# Varying a minibinder against a Brachyspira metallophosphoesterase

The target is a metallophosphoesterase family protein from Brachyspira, possibly a single domain of it.

Target sequence: MIYFTSDTHFFGSMHAKRKLLFNEYADMHKTIFDNWNSVVNDNDDIYIIGDFSNEKGYIKTTELLKNLNGNKYLIKGSNDKFLENKKFDYSLFNFVKDYHVLNFENKKIILFHYPILEWEGYHQNSILIHGHWHQNKKYNTRAFNVASDIHNFTPVSIKQILNNIN

Starting minibinder sequence: MEKTLEVIKAELFEDGTIKAELLGSVPVSKLRSVNAKRDSEDVMISLLPSDEVTPATFERTAELFRAIAEAE

Here is the predicted structure of the unmutated complex.
């Protein structure tokens, strides 16, 4: 199965909205971690559409990635500063890119961290999967926001996404 | 050659007008530099291969942003 998530912001400061939902940092991390591993199996693919970890170092993020299930693909967001460390093991991801085109069941799917107005294949009914916005602001019927906050801090399957697009 | 995308910016001005302009062609590996210009609710972009950009693209990008701005 193919899953998507974004804007988990592991090891980052909690917004006011997250502080209402979680008592402490440890509770937020445990919820996101447990939800991920409850739906994603080791043989599944998971695409992280940016802002995965706010750690300035790399050690905590490395340990986290080793304990999260699935084959991991990263589309870079605005934060993800752990990637700037020369000692970070990039092989923990199958790839790290700013932009990717995924083809699934004759659908062209554009993976990019930010919401955008038009994207590759837009007039041939291609789909955008993005994050960045932490609230559900629907602006286009073929743009799907996978930010963790919107989906009860749980990865979203590609089947759920395709069933929600008209 | 590395894949490139045309970056088209739509900007909302104080008088309520929205204007679209081509910022340039950017390799996909350098799209993070473009994202720094998107820290404002008054700006959104389109990212298209060059063969998908036509004269009508700029008006369309502005109209799409206007629809979003009016829904708020």
């Amino acid at each position: 199965m193919i899953y998507f998530t974004s804007d988990t912001h592991f090891f980052g400061s909690m917004h006011a909205k997250r502080k209402l939902l979680f008592n402490e940092y440890a509770d937020m991390h445990k919820t996101i971690f447990d939800n991920w591993n409850s739906v994603v199996n080791d043989n599944d693919d998971i695409y992280i559409i940016g802002d995965f970890s706010n750690e300035k170092g790399y050690i905590k993020t490395t340990e986290l990635l080793k304990n999260l299930n699935g084959n991991k693909y990263l589309i870079k967001g605005s934060n993800d500063k752990f990637l700037e460390n020369k000692k970070f093991d990039y092989s923990l991801f199958n790839f790290v890119k700013d932009y990717h085109v995924l083809n699934f069941e004759n659908k062209k799917i554009i993976l990019f961290h930010y919401p955008i107005l038009e994207w590759e294949g837009y007039h041939q009914n291609s789909i955008l999967i993005h994050g960045h916005w932490h609230q559900n602001k629907k602006y286009n019927t073929r743009a799907f926001n996978v930010a963790s906050d919107i989906h009860n801090f749980t990865p979203v399957s590609i089947k759920q996404i395709l069933n929600n697009i008209n | 050659m590395e894949k490139t995308l045309e970056v088209i910016k739509a900007e909302l001005f104080e008088d309520g007008t929205i204007k679209a302009e081509l910022l340039g062609s950017v390799p996909v590996s350098k799209l993070r530099s473009v994202n720094a210009k998107r820290d404002s609710e008054d700006v959104m972009i389109s990212l298209l291969p060059s063969d998908e950009v036509t004269p009508a693209t700029f008006e369309r990008t502005a109209e799409l942003f206007r629809a979003i701005a009016e829904a708020e």

All structures and binding outcomes here are computed predictions, and none has been measured experimentally.

## 1. L48A

The starting design is the first template, the best design so far, from which each mutant is made and against which it is judged. L48A, in binder strand 3, is predicted to diminish binding greatly. Leu48 lies against the target's Glu118 and Trp119, and with alanine there the binder has no reliable placement. A methyl group is probably too short to cover that surface, so leucine stays.

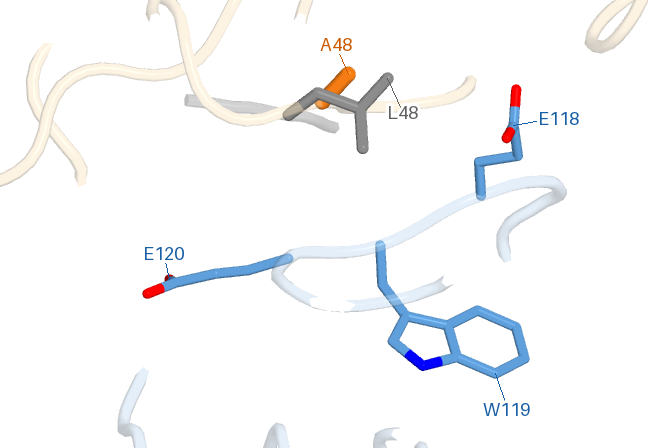
L48A is overlaid on the template's pose near target Glu118, Trp119 and Glu120, with the old side chain gray, the new one orange and target residues blue. These views use one predicted model apiece and draw its polar contacts as dashes; the text follows the consensus of the predictions, so the two can differ.

## 2. R32T

In helix 1, R32T is predicted to boost binding. Arg32 hydrogen-bonds to the backbone of target Ser78 and Asn79, but holds its positive charge near the target's Lys76. Threonine instead nestles against Lys76, Gly77 and Asp98, hydrogen-bonding to Asp98 through both side chain and backbone. Hydrogen bonds also appear from the binder's Leu31 backbone to Asp98, and from binder Asp39 to target His132. Relief of repulsion and a closer polar fit may both contribute. This mutant becomes the template.

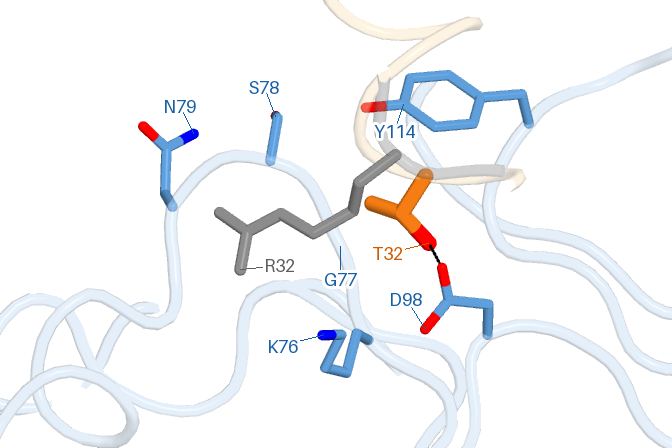
R32T is shown with target Lys76, Gly77, Ser78, Asn79, Asp98 and Tyr114.

## 3. A10R

A10R, in strand 1, sharply diminishes predicted binding. Ala10 only grazes the target's Leu117, yet the arginine mutant finds no convincing bound arrangement. A long, charged side chain may crowd this nonpolar spot or disturb the binder's own fold. Little contact does not necessarily mean spare room, and alanine is kept.

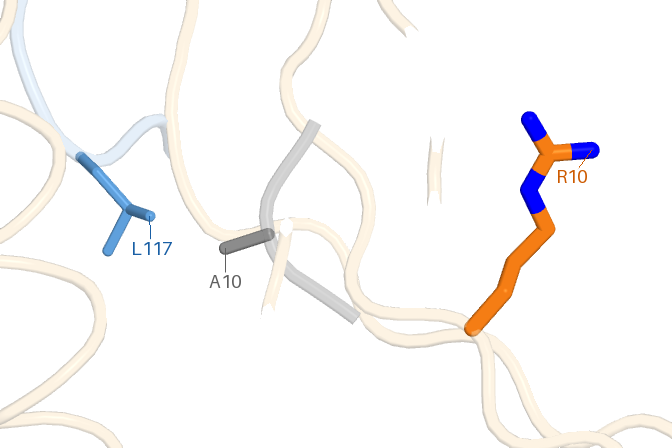
A10R is superimposed on the template's pose beside target Leu117.

## 4. R60G

A large drop in predicted binding follows R60G, in helix 2. Arg60 rests against target Glu118 and His123, forming a salt bridge with the first and a hydrogen bond with the second. Glycine can supply neither and may also loosen the helix. The mutant's position on the target is uncertain, and the template stands.

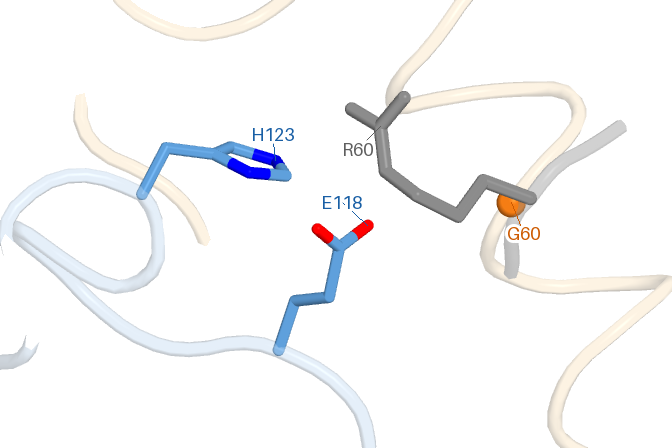
R60G is laid over the template's pose, with target Glu118 and His123.

## 5. L47V

Shortening a strand 3 side chain with L47V is predicted to diminish binding. Leu47 touches target Phe112 and Ile116, while its backbone pairs with those of Glu118 and Glu120. Valine keeps Ile116 and Glu118 but loses Phe112 and Glu120. Farther away, binder Thr32 loses packing against target Lys76 and Asp98, as does binder Glu72 against target Lys137. Leucine's reach seems to help seat the whole binder, and it is retained.

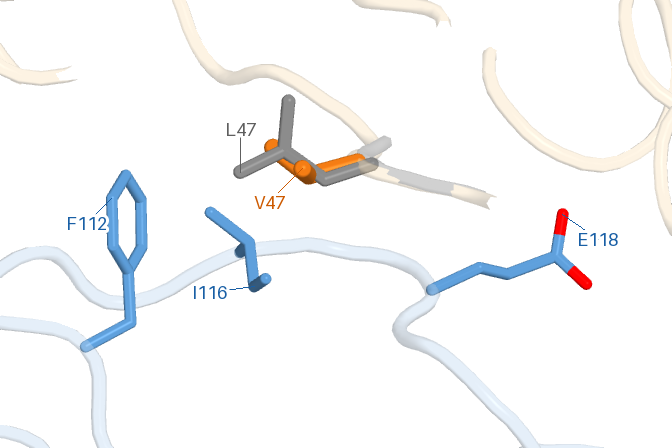
L47V appears with target Phe112, Ile116 and Glu118.

## 6. T32K

T32K, back in helix 1, diminishes predicted binding. Where threonine fits closely and hydrogen-bonds to target Asp98, lysine merely brushes Asp98 and Lys76, and the bond from the binder's Leu31 backbone to Asp98 disappears. Lysine might seem a natural partner for aspartate, but like arginine it probably suffers from the positive charge of target Lys76. Thr32 remains.

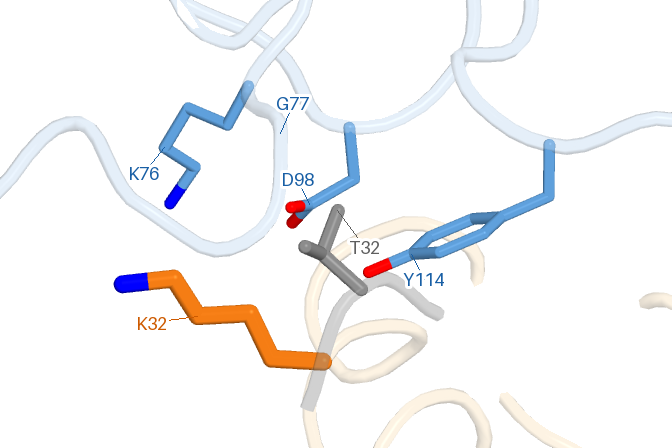
T32K is drawn among target Lys76, Gly77, Asp98 and Tyr114.

## 7. D39T

The loop mutation D39T leaves predicted binding about the same. Asp39 hydrogen-bonds to target His132, whereas threonine bonds to the backbone of target Pro115 and leans on Pro115 and Trp133. Packing is lost between binder Thr32 and target Gly77, and between binder Glu72 and target Lys137. Gains and losses appear to cancel, and the template keeps Asp39.

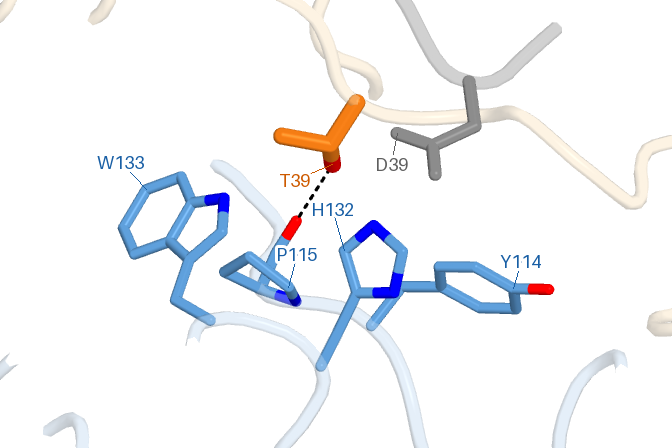
D39T is shown alongside target Tyr114, Pro115, His132 and Trp133.

## 8. I68W

Enlarging a helix 2 residue through I68W is predicted to diminish binding. Ile68 sits against target Tyr139. Tryptophan preserves that contact, reaches target Trp133 and Lys137, and adds a backbone hydrogen bond to Lys137. These richer contacts do not explain the result, though fitting the bulky ring could carry a cost. The mutation is dropped.

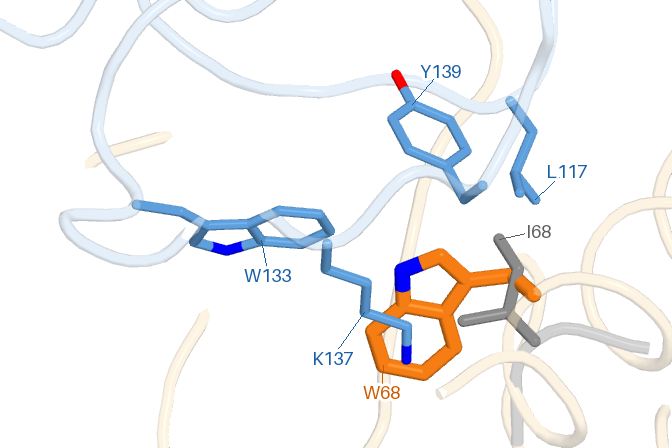
I68W is pictured with target Leu117, Trp133, Lys137 and Tyr139.

## 9. R60L

With R60L in helix 2, predicted binding is greatly diminished. No dependable complex emerges once arginine's salt bridge to target Glu118 and hydrogen bond to His123 are removed. Leucine suits helices well, so glycine's flexibility is unlikely to be the whole explanation at this position. The missing polar interactions are a more plausible common cause, and Arg60 stays.

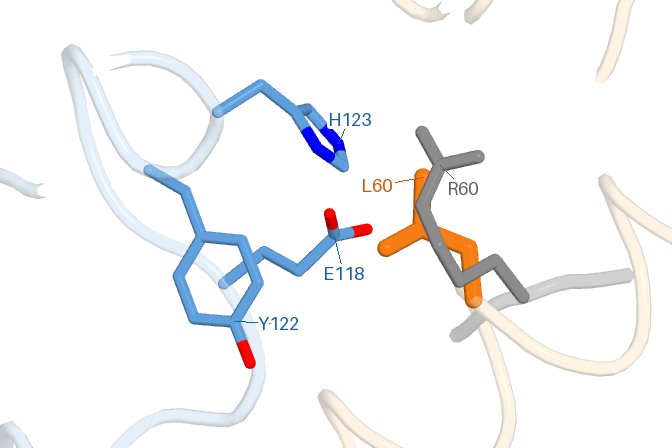
R60L is placed on the template's pose near target Glu118, Tyr122 and His123.

## 10. D39Q

D39Q makes little difference to predicted binding. This binder loop residue trades its hydrogen bond to target His132 for packing against target Tyr114. Aspartate, threonine and glutamine each find different partners with similar results, suggesting a tolerant position. The template is unchanged.

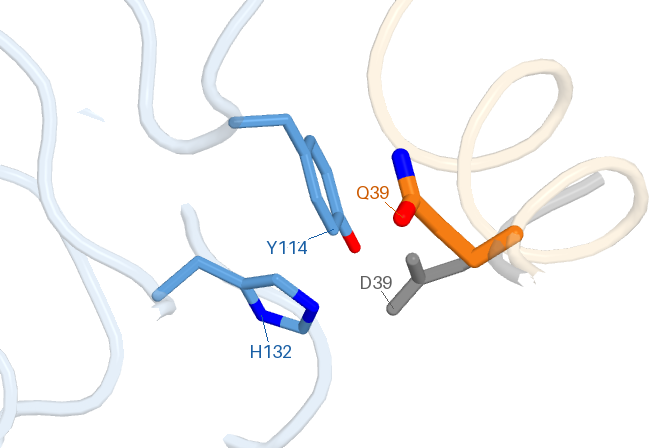
D39Q is displayed with target Tyr114 and His132.

## 11. N35Q

N35Q, in helix 1, is predicted to boost binding. In the template, Asn35 meets only the target's Tyr114. Glutamine, one methylene longer, lies against both Tyr114 and Phe112. Better coverage of this aromatic patch apparently outweighs the loss of packing between binder Glu72 and target Lys137. The new template carries R32T and N35Q.

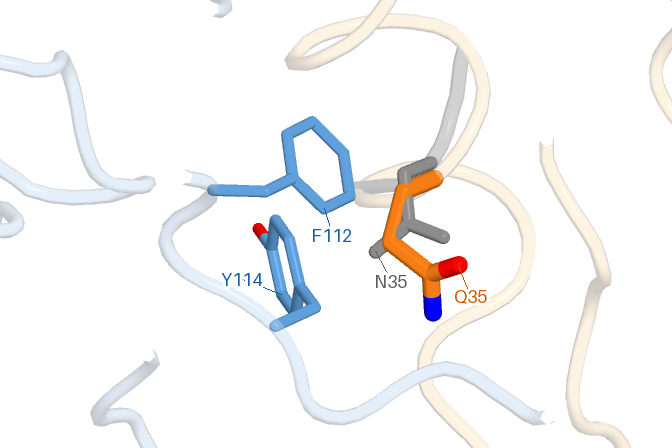
N35Q is seen beside target Phe112 and Tyr114.

## 12. S46Q

Predicted binding diminishes steeply with S46Q, in strand 3. Ser46 touches target Glu118 and hydrogen-bonds to its backbone. Glutamine contacts Leu117 and Glu118 but lacks that bond. New packing of binder Leu47 on target Tyr99, and of binder Glu72 on target Lys137, does not compensate. Serine's short hydroxyl side chain probably suits the closely paired backbones, and it is kept.

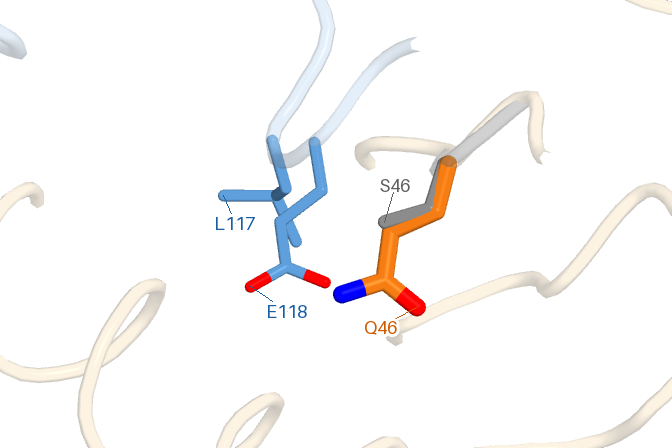
S46Q is drawn with target Leu117 and Glu118.

## 13. R60I

R60I, in helix 2, is predicted to diminish binding severely. Isoleucine cannot reproduce arginine's polar bonds to target Glu118 and His123, and the binder can no longer be placed with confidence. Together with glycine and leucine, this suggests that the site needs arginine's charge and hydrogen bonding, which nonpolar bulk cannot replace. The template retains Arg60.

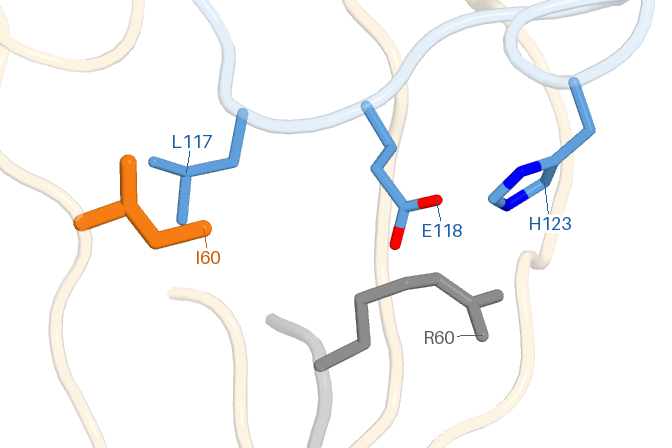
R60I is overlaid on the template's pose with target Leu117, Glu118 and His123.

## 14. I45L

Swapping isomers in strand 3, I45L boosts predicted binding. Both residues make a backbone hydrogen bond with target Leu117, but leucine gives up isoleucine's packing against target Ile116. Meanwhile, binder Thr61 regains a hydrogen bond to target Glu118 that the starting design had. The local contacts do not explain the gain, although moving the branch away from the backbone may let the binder settle better. I45L joins R32T and N35Q in the template.

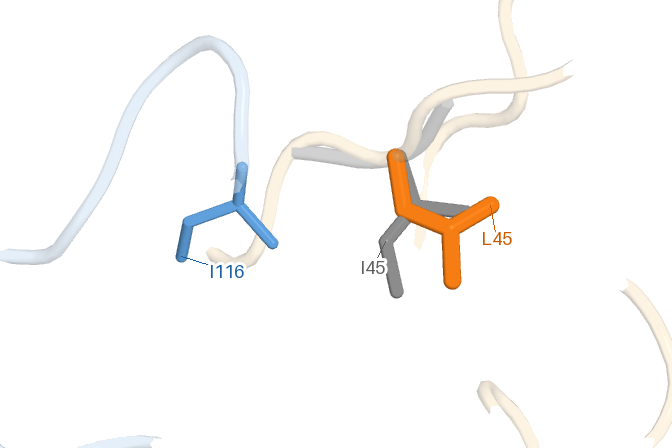
I45L is shown next to target Ile116.

## 15. L45N

At the same position, L45N is predicted to diminish binding drastically. Leu45 engages target Leu117 only through its backbone, which asparagine could in principle do too, yet the mutant has no well-defined place on the target. A nonpolar side chain, whether leucine or isoleucine, may be needed to hold strand 3 in shape within the binder. Leu45 is carried forward.

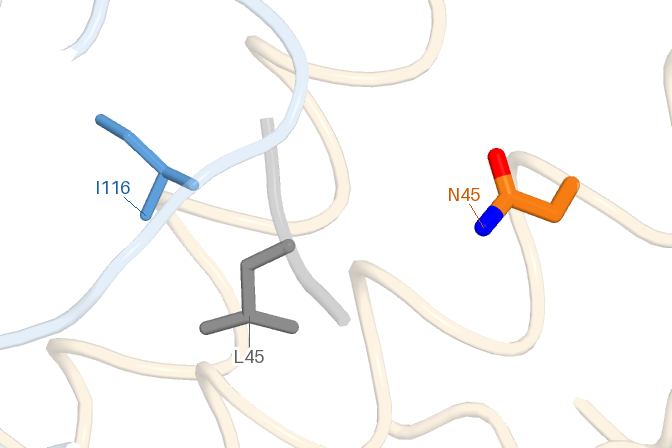
L45N is superimposed on the template's pose near target Ile116.

## 16. E72G

Predicted binding holds roughly steady with E72G, at the binder's C-terminus. Glu72 forms a salt bridge with target Lys137, while glycine makes no lasting contact. An ion pair at a mobile, solvent-exposed chain end often contributes little, which may be the case here. The template keeps Glu72.

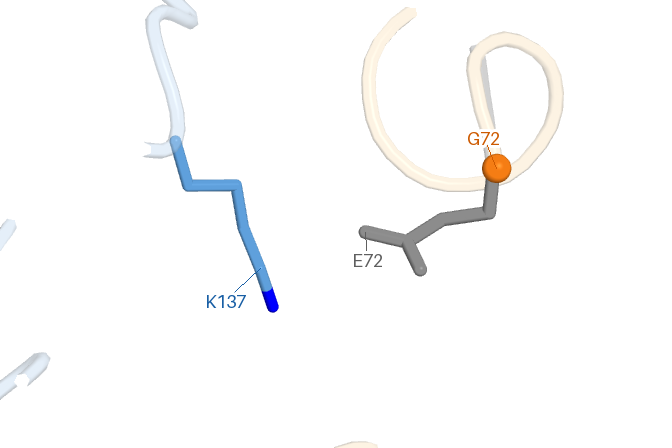
E72G is pictured with target Lys137.

## 17. L47H

L47H, in strand 3, is predicted to diminish binding by a wide margin. Leucine covers target Phe112 and Ile116 and pairs its backbone with Glu118 and Glu120, whereas histidine yields no trustworthy bound structure. Its polar, rigid ring probably fits this greasy patch poorly. Taken with valine, the result suggests that both shape and nonpolar character matter, and Leu47 stays.

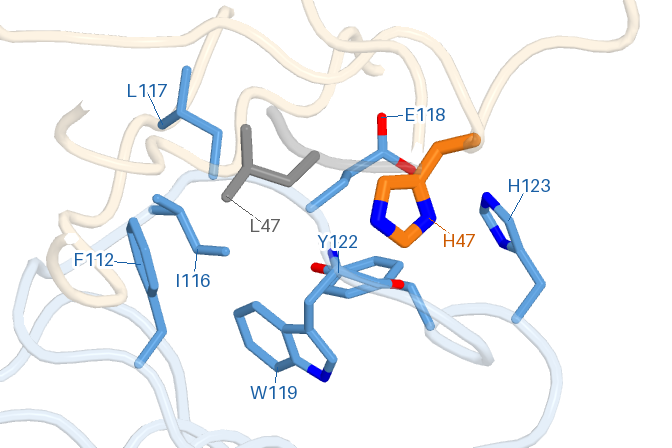
L47H is laid onto the template's pose among target Phe112, Ile116, Leu117, Glu118, Trp119, Tyr122 and His123.

## 18. M44V

M44V, also in strand 3, greatly diminishes predicted binding. Met44 stretches across target Pro115, Ile116, Leu117 and Tyr139, while valine hardly reaches Leu117. The binder's neighboring Val43 takes up contact with Pro115, Ile116 and Leu117, but other interactions give way. Binder Asp39 loses its bond to target His132, binder Leu47 its backbone bond to target Glu120, and binder Arg60 its packing on target Glu118. The binder seems to shift without methionine's long, flexible side chain, and the mutation is not adopted.

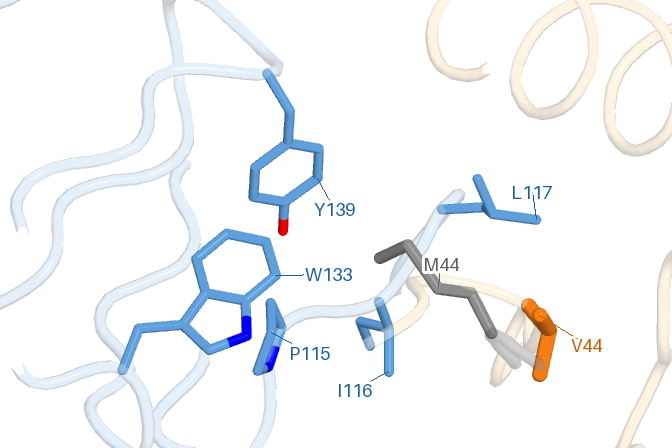
M44V appears with target Pro115, Ile116, Leu117, Trp133 and Tyr139.

## The final design and what the target wants

The best design overall is mutant 14, which combines R32T, N35Q and I45L and is predicted to bind far better than the start.

Final sequence: MEKTLEVIKAELFEDGTIKAELLGSVPVSKLTSVQAKRDSEDVMLSLLPSDEVTPATFERTAELFRAIAEAE

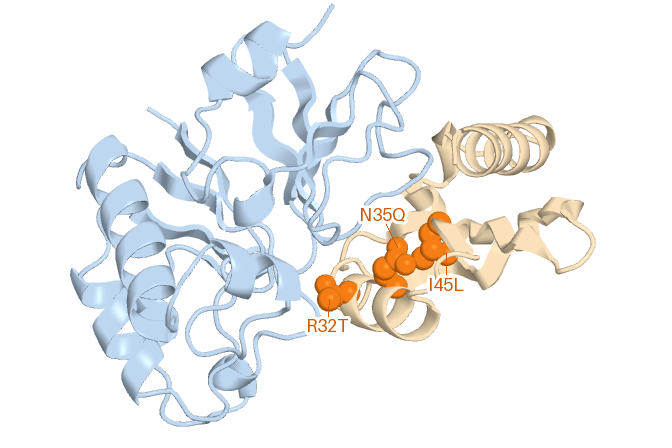
The whole final complex is shown with the target pale blue, the binder pale orange and the side chains changed by R32T, N35Q and I45L as orange spheres.

The predictions favor a binder strand that pairs its backbone with the target's Leu117 to Glu120 segment. Along that strand they prefer long, flexible Met44, small, hydrogen-bonding Ser46, and leucines at 45, 47 and 48. Leu47 covers target Phe112 and Ile116, Leu48 covers target Glu118 and Trp119, and Leu45 may support the binder itself.

In the binder's helices, they favor positively charged Arg60 facing target Glu118 and His123, compact, neutral Thr32 bonding to target Asp98, and Gln35 reaching target Phe112 and Tyr114. Binder position 39 accepts several polar residues, and the salt bridge from 72 appears dispensable.

The binder changes to avoid, by these predictions, are shorter side chains at 44, 47 or 48, polar ones at 45 or 47, and bulkier ones at 10, 46 or 68. Also disfavored are a positive charge at 32, close to the target's Lys76, and the loss of arginine at 60.